Side chain changes in a minibinder against a PglD N-terminal domain-containing protein

The target is a PglD N-terminal domain-containing protein from Bacteroidota, and the sequence used here may be a single domain of it.

Target sequence: MKTLAIIGSGTLGLQMAHYAIADKHYDKVVFIDDFATEKEKNGYPIIGKTTEVEKLYKQGFLEELIIGIGYKHLEVKKELYDFFLGKIPFGKIIHSSCWVDPTSVIEEGCFIYPCCVLDANVIIKANTILNLNCTIAHDTVIGNHSFLSPRIAVAGFVTIGELCFLGINATIIDNINIAKQTQIGGGAVVIQSIKKNGLYVGNPAKFIR

The starting minibinder, 67 residues long: SLAELTEGMTEKAAIKFLRQYAKDNDLKLKIIPYYDDDDGSPRVLAFTTNPDGKDVFFFFAVEDDNN

Predicted starting complex, target first:
Amino acid sequence: MKTLAIIGSGTLGLQMAHYAIADKHYDKVVFIDDFATEKEKNGYPIIGKTTEVEKLYKQGFLEELIIGIGYKHLEVKKELYDFFLGKIPFGKIIHSSCWVDPTSVIEEGCFIYPCCVLDANVIIKANTILNLNCTIAHDTVIGNHSFLSPRIAVAGFVTIGELCFLGINATIIDNINIAKQTQIGGGAVVIQSIKKNGLYVGNPAKFIR
Amino acid sequence: SLAELTEGMTEKAAIKFLRQYAKDNDLKLKIIPYYDDDDGSPRVLAFTTNPDGKDVFFFFAVEDDNN
């Protein structure tokens, strides 16, 4: 029996639970939630708080961990990942509808929604989320603890730093480097490398703050 | 637990308490205030690594600050 524990039982955590079971990645899902008063959500039990995760793991109540914290708080997501790294194995949910070239690597703790396409020599770094229908072309790296919204198009030879958020329908042309902690607005078109972190919007994408 | 000690505090009060707690106990402290993705309720994640290298953290809800 393979049990995934999800930190956070909000909307993202519930989607992780749904795909983990419906796409047959795990036999069982449980929640870890420090704030919920309920004993379960959508039939998935809430079995403890984050301070109890190591004990629950040793007792066999969970085998792998994943962090269900969304894009508004990527630093929280990173800090929880860093705390549990080397203590509890992280899981993966890579939807079976995705096409992932055999040369590409998806690191631990990642959640890849349906219909993503990953080309040759792509690296998706740890604790990163690719939402529905993202297309990542060859030799591109998506940094740790990042969140790509639905329908992101990333060309080849792109490096996206850690803790980045890309808004729905954003487009990144080839040979672009994006600094860590960059936010790209929905529908934006990035046509040059971004060295200064902050918010970029529009076509072409321009620094806002 | 620190989560129990900060229960019911405003965000500003919780941060002030945690800074003093870390000072009084010779702890290194990283405080990340944030809010729930779904309902916007304020929360704090606090991490510490004491001089002995042992990691300790606490994760708790706070009340909204009133203006």

The site on the target has a helical part, where hydrophobic Val76, Leu80, Phe83 and Phe84 lie alongside acidic Glu79 and polar Thr50 and Thr51. Loops contribute Asp34, Phe35, Gly70, Lys72 and His73, and the site also takes in Gly10 and Thr11. All structures here are modelled, and each verdict on binding is a prediction from those models rather than a measurement.

Q: What happens when the starting binder takes Arg43Leu, in its second strand?

A: Predicted binding is reduced, and Arg43 stays. A long, positive side chain becomes a shorter, hydrophobic one, but neither the start nor this mutant can be placed reliably on the target, so contacts offer no explanation.

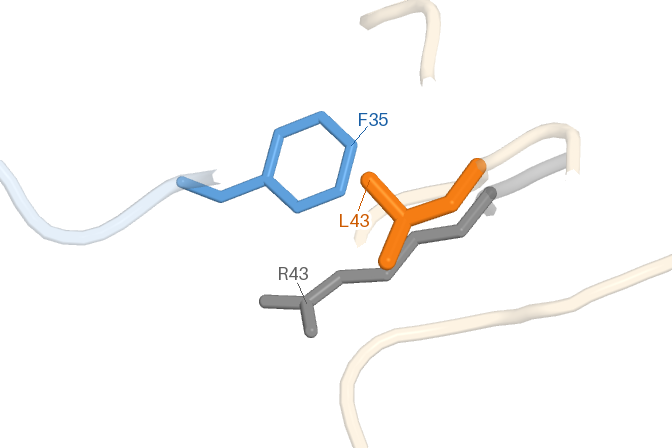
Arg43Leu near target Phe35, with the old side chain in gray, the new one in orange and the target in blue. Here and below, any dashes link polar atoms that lie close in one sampled model; the description keeps to bonds found in a majority of the models.

Q: How does Phe59Lys, in the third strand, compare with the start?

A: The calculation disfavors it, so it is dropped. Putting a charge in place of a ring may remove useful hydrophobic surface, though the binding geometry is uncertain both before and after.

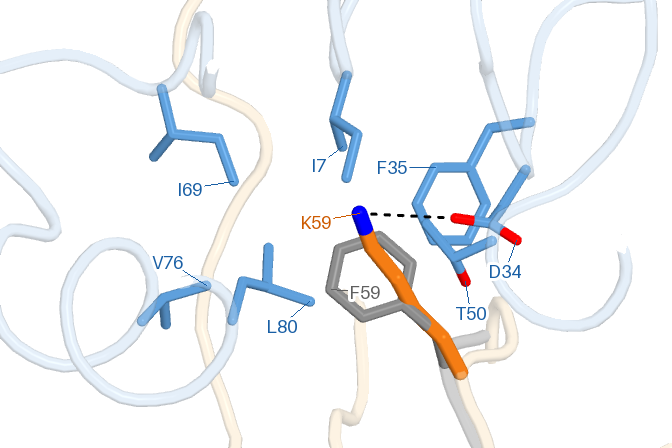
Phe59Lys among target residues including Asp34, Phe35, Thr50 and Leu80.

Q: What does Ile32Phe do in the first strand?

A: Predicted binding is essentially unchanged. The mutant can be placed on the target, with the new ring against Glu75 and Glu79, but those contacts bring no clear advantage. The binder keeps Ile32.

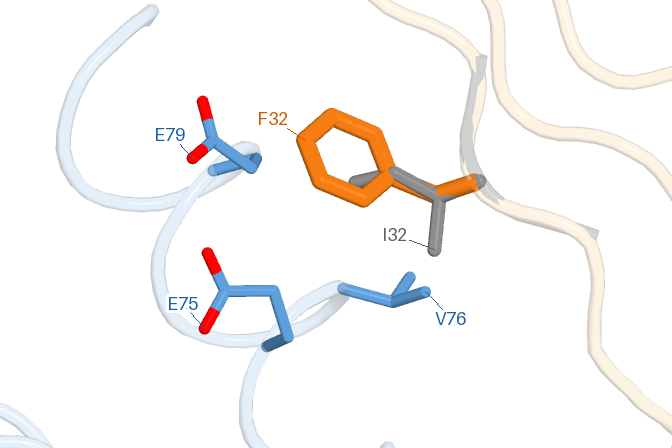
Ile32Phe beside target Glu75, Val76 and Glu79.

Q: And Ala61Arg, in the third strand?

A: It ranks about level with the start and is not kept. Arginine adds bulk and charge, yet the model still leaves the binder's position unsettled.

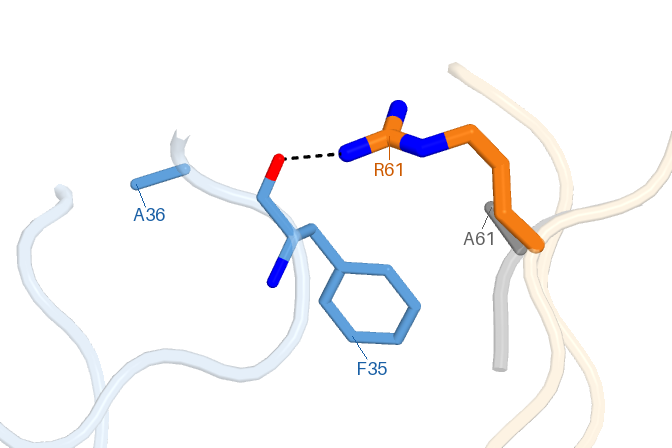
Ala61Arg with target Phe35 and Ala36.

Q: How does the loop change Asp37Tyr fare?

A: This mutant is expected to be a weaker binder, so the start remains the best design so far. A bulky ring may suit the loop less than an acid does, but there are no dependable contacts to check that against.

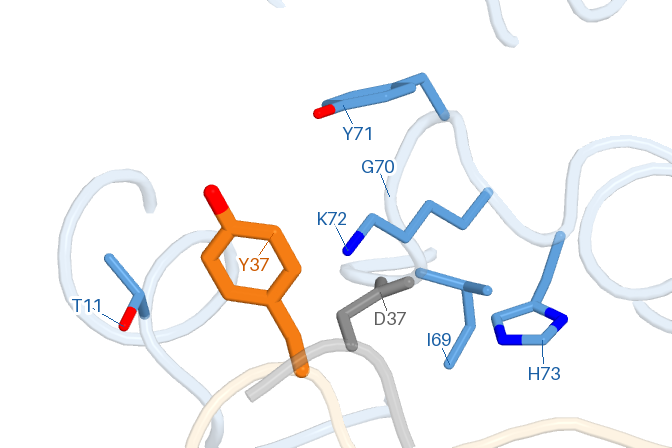
Asp37Tyr with target Thr11 and the stretch from Ile69 to His73.

Q: What comes of pairing Phe47Arg in the second strand with Phe57Ile in the third?

A: Predicted binding is greatly improved, and this becomes the best design so far. The binder, previously hard to place, now has a defined position. Its Arg47 forms a salt bridge with target Glu79 and rests against Phe83, while its Ile57 nestles among Glu79, Leu80, Phe83 and Phe84.

Arginine plausibly suits a spot where an acid neighbors a ring, since it offers both a positive charge and a long packing surface. Isoleucine may fit the hydrophobic helix face more easily than phenylalanine. The changes come together, so neither can take the credit alone.

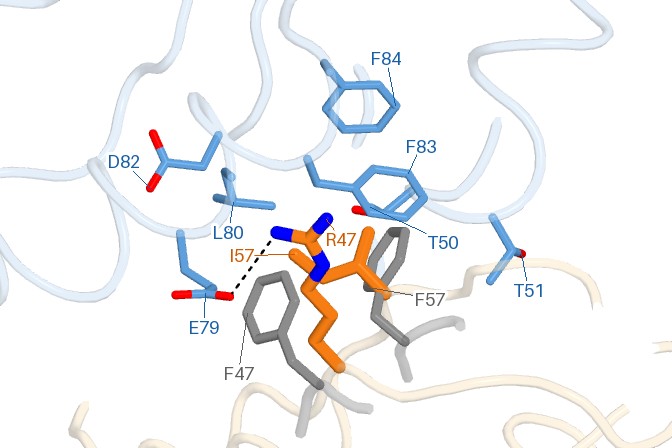
Phe47Arg and Phe57Ile with target residues including Glu79, Leu80, Phe83 and Phe84.

Q: With that pair in place, what is the effect of Phe60His in the third strand?

A: It is inferior by the score and is set aside. Either ring only grazes target Phe35, so the contacts do not explain the loss. Histidine's greater polarity may be less suited to this part of the binder.

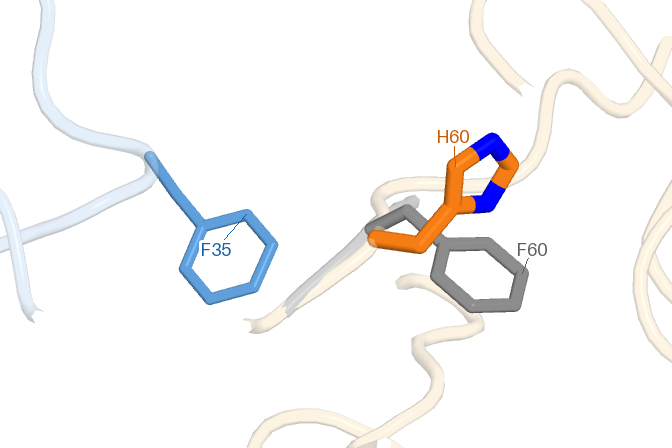
Phe60His near target Phe35.

Q: What about Asp38Thr in the loop together with Ile57Trp in the third strand?

A: Predicted binding is sharply reduced, and neither change is kept. Before, binder Asp38 touches target Gly10 and hydrogen bonds to Thr11, including its backbone, while Ile57 sits on the hydrophobic helix face. Afterwards the binder has no reliable placement. Tryptophan may be too large, or threonine may fail to replace the aspartate's hydrogen bonds; this mutant cannot separate the two.

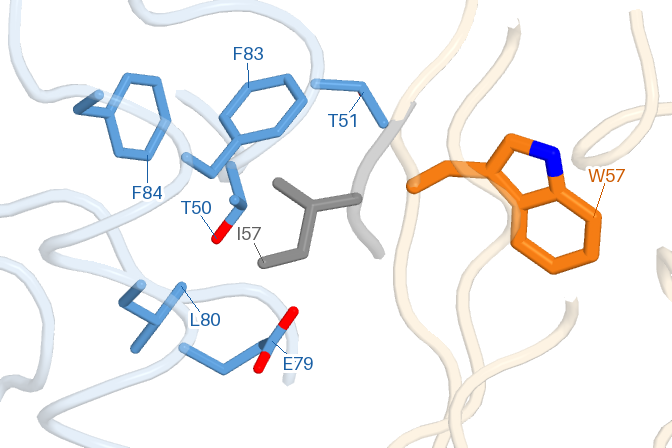
Ile57Trp, laid onto the earlier design's pose, with target residues including Glu79, Leu80, Phe83 and Phe84.

Q: Where does Phe58Leu, also in the third strand, rank?

A: It is disfavored by the calculation, so Phe58 stays. Both side chains make only slight contact with target Thr51. Elsewhere, binder Asp38 loses its packing against Gly10 and Thr11, and binder Leu45 parts from Leu80, which suggests that the ring supports the interface indirectly.

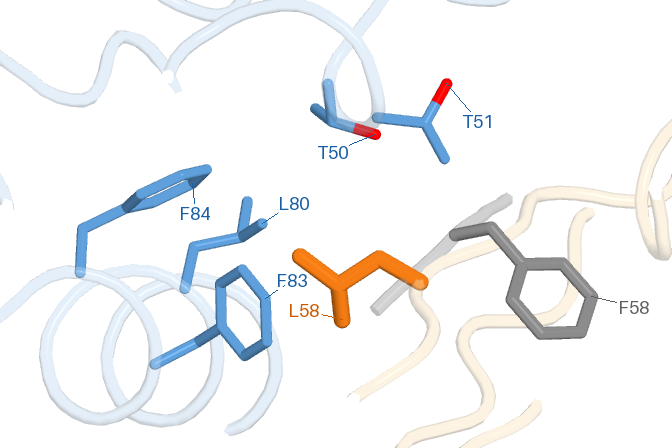
Phe58Leu with target Thr50, Thr51, Leu80, Phe83 and Phe84.

Q: What follows from lengthening a loop acid with Asp37Glu?

A: Predicted binding stays about the same, and Asp37 is retained. Aspartate touches target Gly70 and hydrogen bonds to its backbone. Glutamate also bonds to the backbones of Tyr71 and Lys72 and lies against Lys72 and His73, but binder Asp38 loses its packing on Gly10 and Thr11. The gains and losses may cancel.

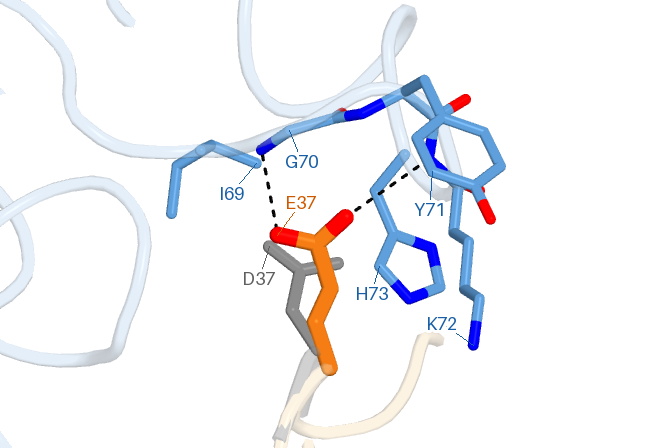
Asp37Glu along the target stretch from Ile69 to His73.

Q: How does the binder respond to Phe60Ile?

A: The calculation has no clear preference, so the change is not adopted. Isoleucine brushes target Phe35 just as phenylalanine does. Binder Asp38 again loses packing against Gly10 and Thr11, at no evident overall cost.

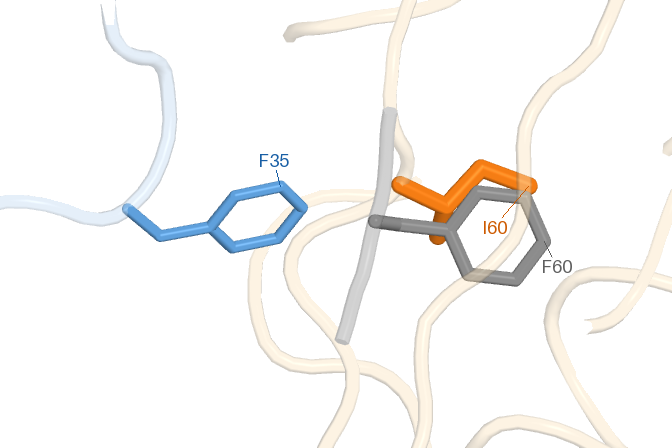
Phe60Ile near target Phe35.

Q: And Phe60Leu at the same position?

A: This mutant is expected to be a stronger binder and becomes the best design so far. The contacts do not show why. Leucine scarcely reaches target Phe35, like the ring before it, and packing is lost between binder Lys30 and Glu79 and between binder Phe59 and Leu80. Since histidine ranks lower and isoleucine level, side chain shape may matter here as well as hydrophobicity.

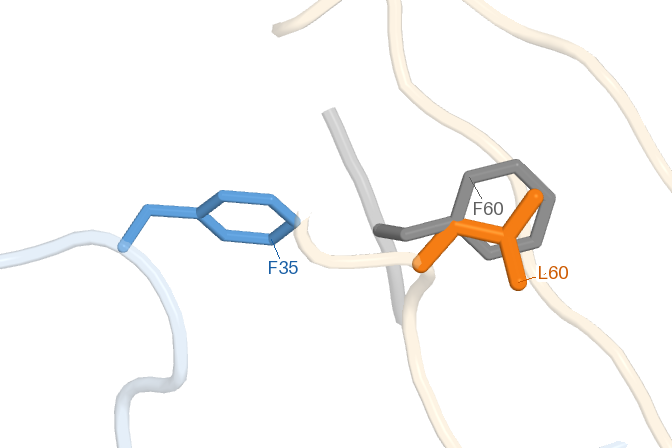
Phe60Leu near target Phe35.

Q: With Leu60 carried forward, what does Phe59Leu do next door?

A: Predicted binding is improved, making this the best design so far. Leucine keeps the ring's contacts with target Asp34, Phe35 and Thr50. Binder Lys30 regains its packing on Glu79 and binder Tyr35 now meets Lys72 and His73, although Leu45 loses target Leu80 and Ile57 loses target Phe84. A smaller hydrophobic residue may let the sheet settle differently, without the charge that lysine brings to this position.

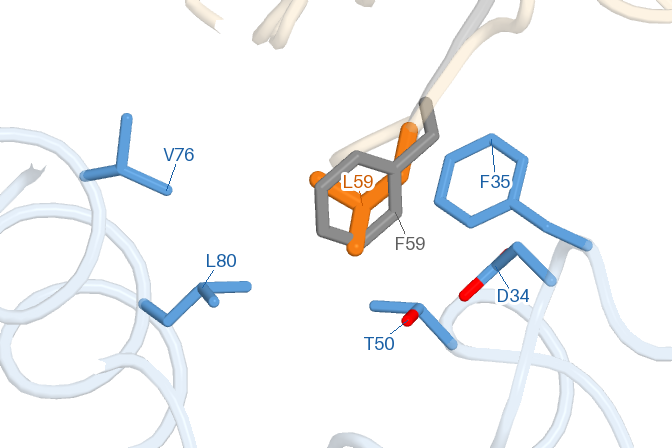
Phe59Leu with target Asp34, Phe35, Thr50, Val76 and Leu80.

Q: What results from Asp55Gln plus Val56His, both in the third strand?

A: Predicted binding is about unchanged, and the pair is left out. Glutamine lies against target Phe83 as aspartate does. Valine skims Thr51 and Phe83, and histidine skims only Phe83, so little changes at the interface.

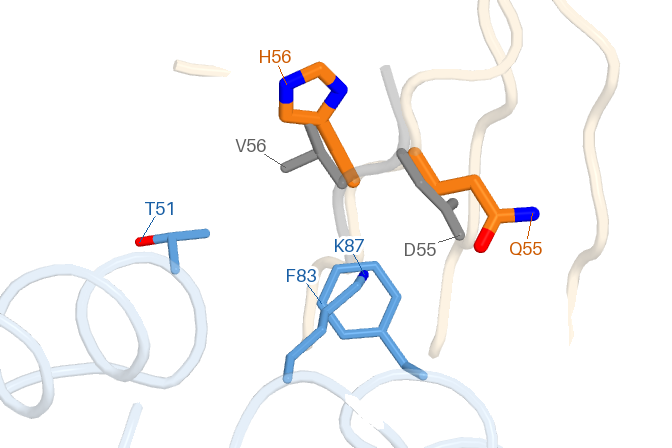
Asp55Gln and Val56His with target Thr51, Phe83 and Lys87.

Q: How does Asp37Ala in the loop fare alongside Leu59Phe in the third strand?

A: The pair is inferior by the score and is not kept. Alanine touches target Tyr71 and Lys72, but the hydrogen bonds to Gly70 and Lys72 are gone. Phe59 adds target Ile69 to leucine's contacts. Elsewhere, binder Asp38, Leu45 and Ile57 gain packing, while Tyr35 and Phe58 lose it. Phe59 alone already ranks below Leu59, so it probably contributes, and alanine's share is unknown.

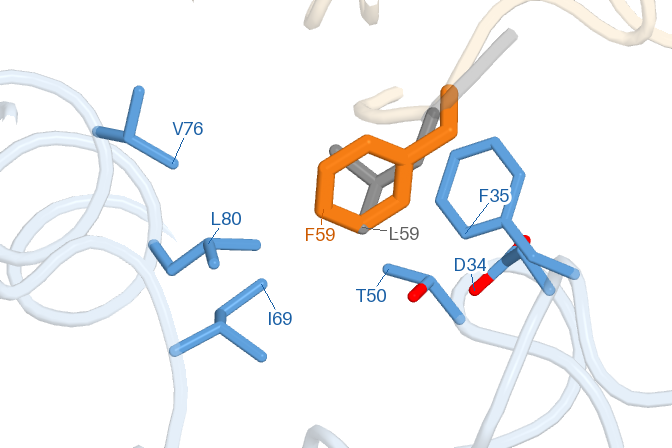
Leu59Phe with target residues including Asp34, Phe35, Thr50 and Ile69.

The best design overall carries Phe47Arg, Phe57Ile, Phe59Leu and Phe60Leu. Its predicted binding is far better than the start's, and its interface is modelled with confidence.

Its sequence: SLAELTEGMTEKAAIKFLRQYAKDNDLKLKIIPYYDDDDGSPRVLARTTNPDGKDVIFLLAVEDDNN

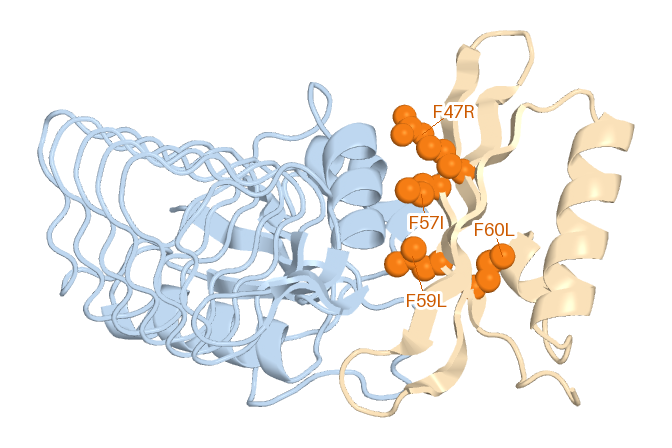
The whole final complex, with the target in pale blue, the binder in pale orange and the side chains that differ from the start as orange spheres.

Against this target, the predictions favor a sheet that covers the helix from Val76 to Phe83 with aliphatic side chains and meets Glu79 with positive charge. Binder Ile32, Leu45 and Ile57 supply the packing, and Lys30 and Arg47 the salt bridges, though the gain from Arg47 and Ile57 is seen only as a pair. Around target Phe35, the calculation prefers Arg43 and leucine at 59 and 60, with phenylalanine kept at 58. Binder Tyr34 and Tyr35 lie against target His73, while acids at 37 and 38 hydrogen bond to Gly70 and Thr11. Either aspartate or glutamate serves at 37.

The predictions argue against leucine at 43 or 58, lysine at 59, histidine at 60 and tyrosine at 37. They also disfavor Ala37 combined with Phe59 and, by a wide margin, Thr38 combined with Trp57.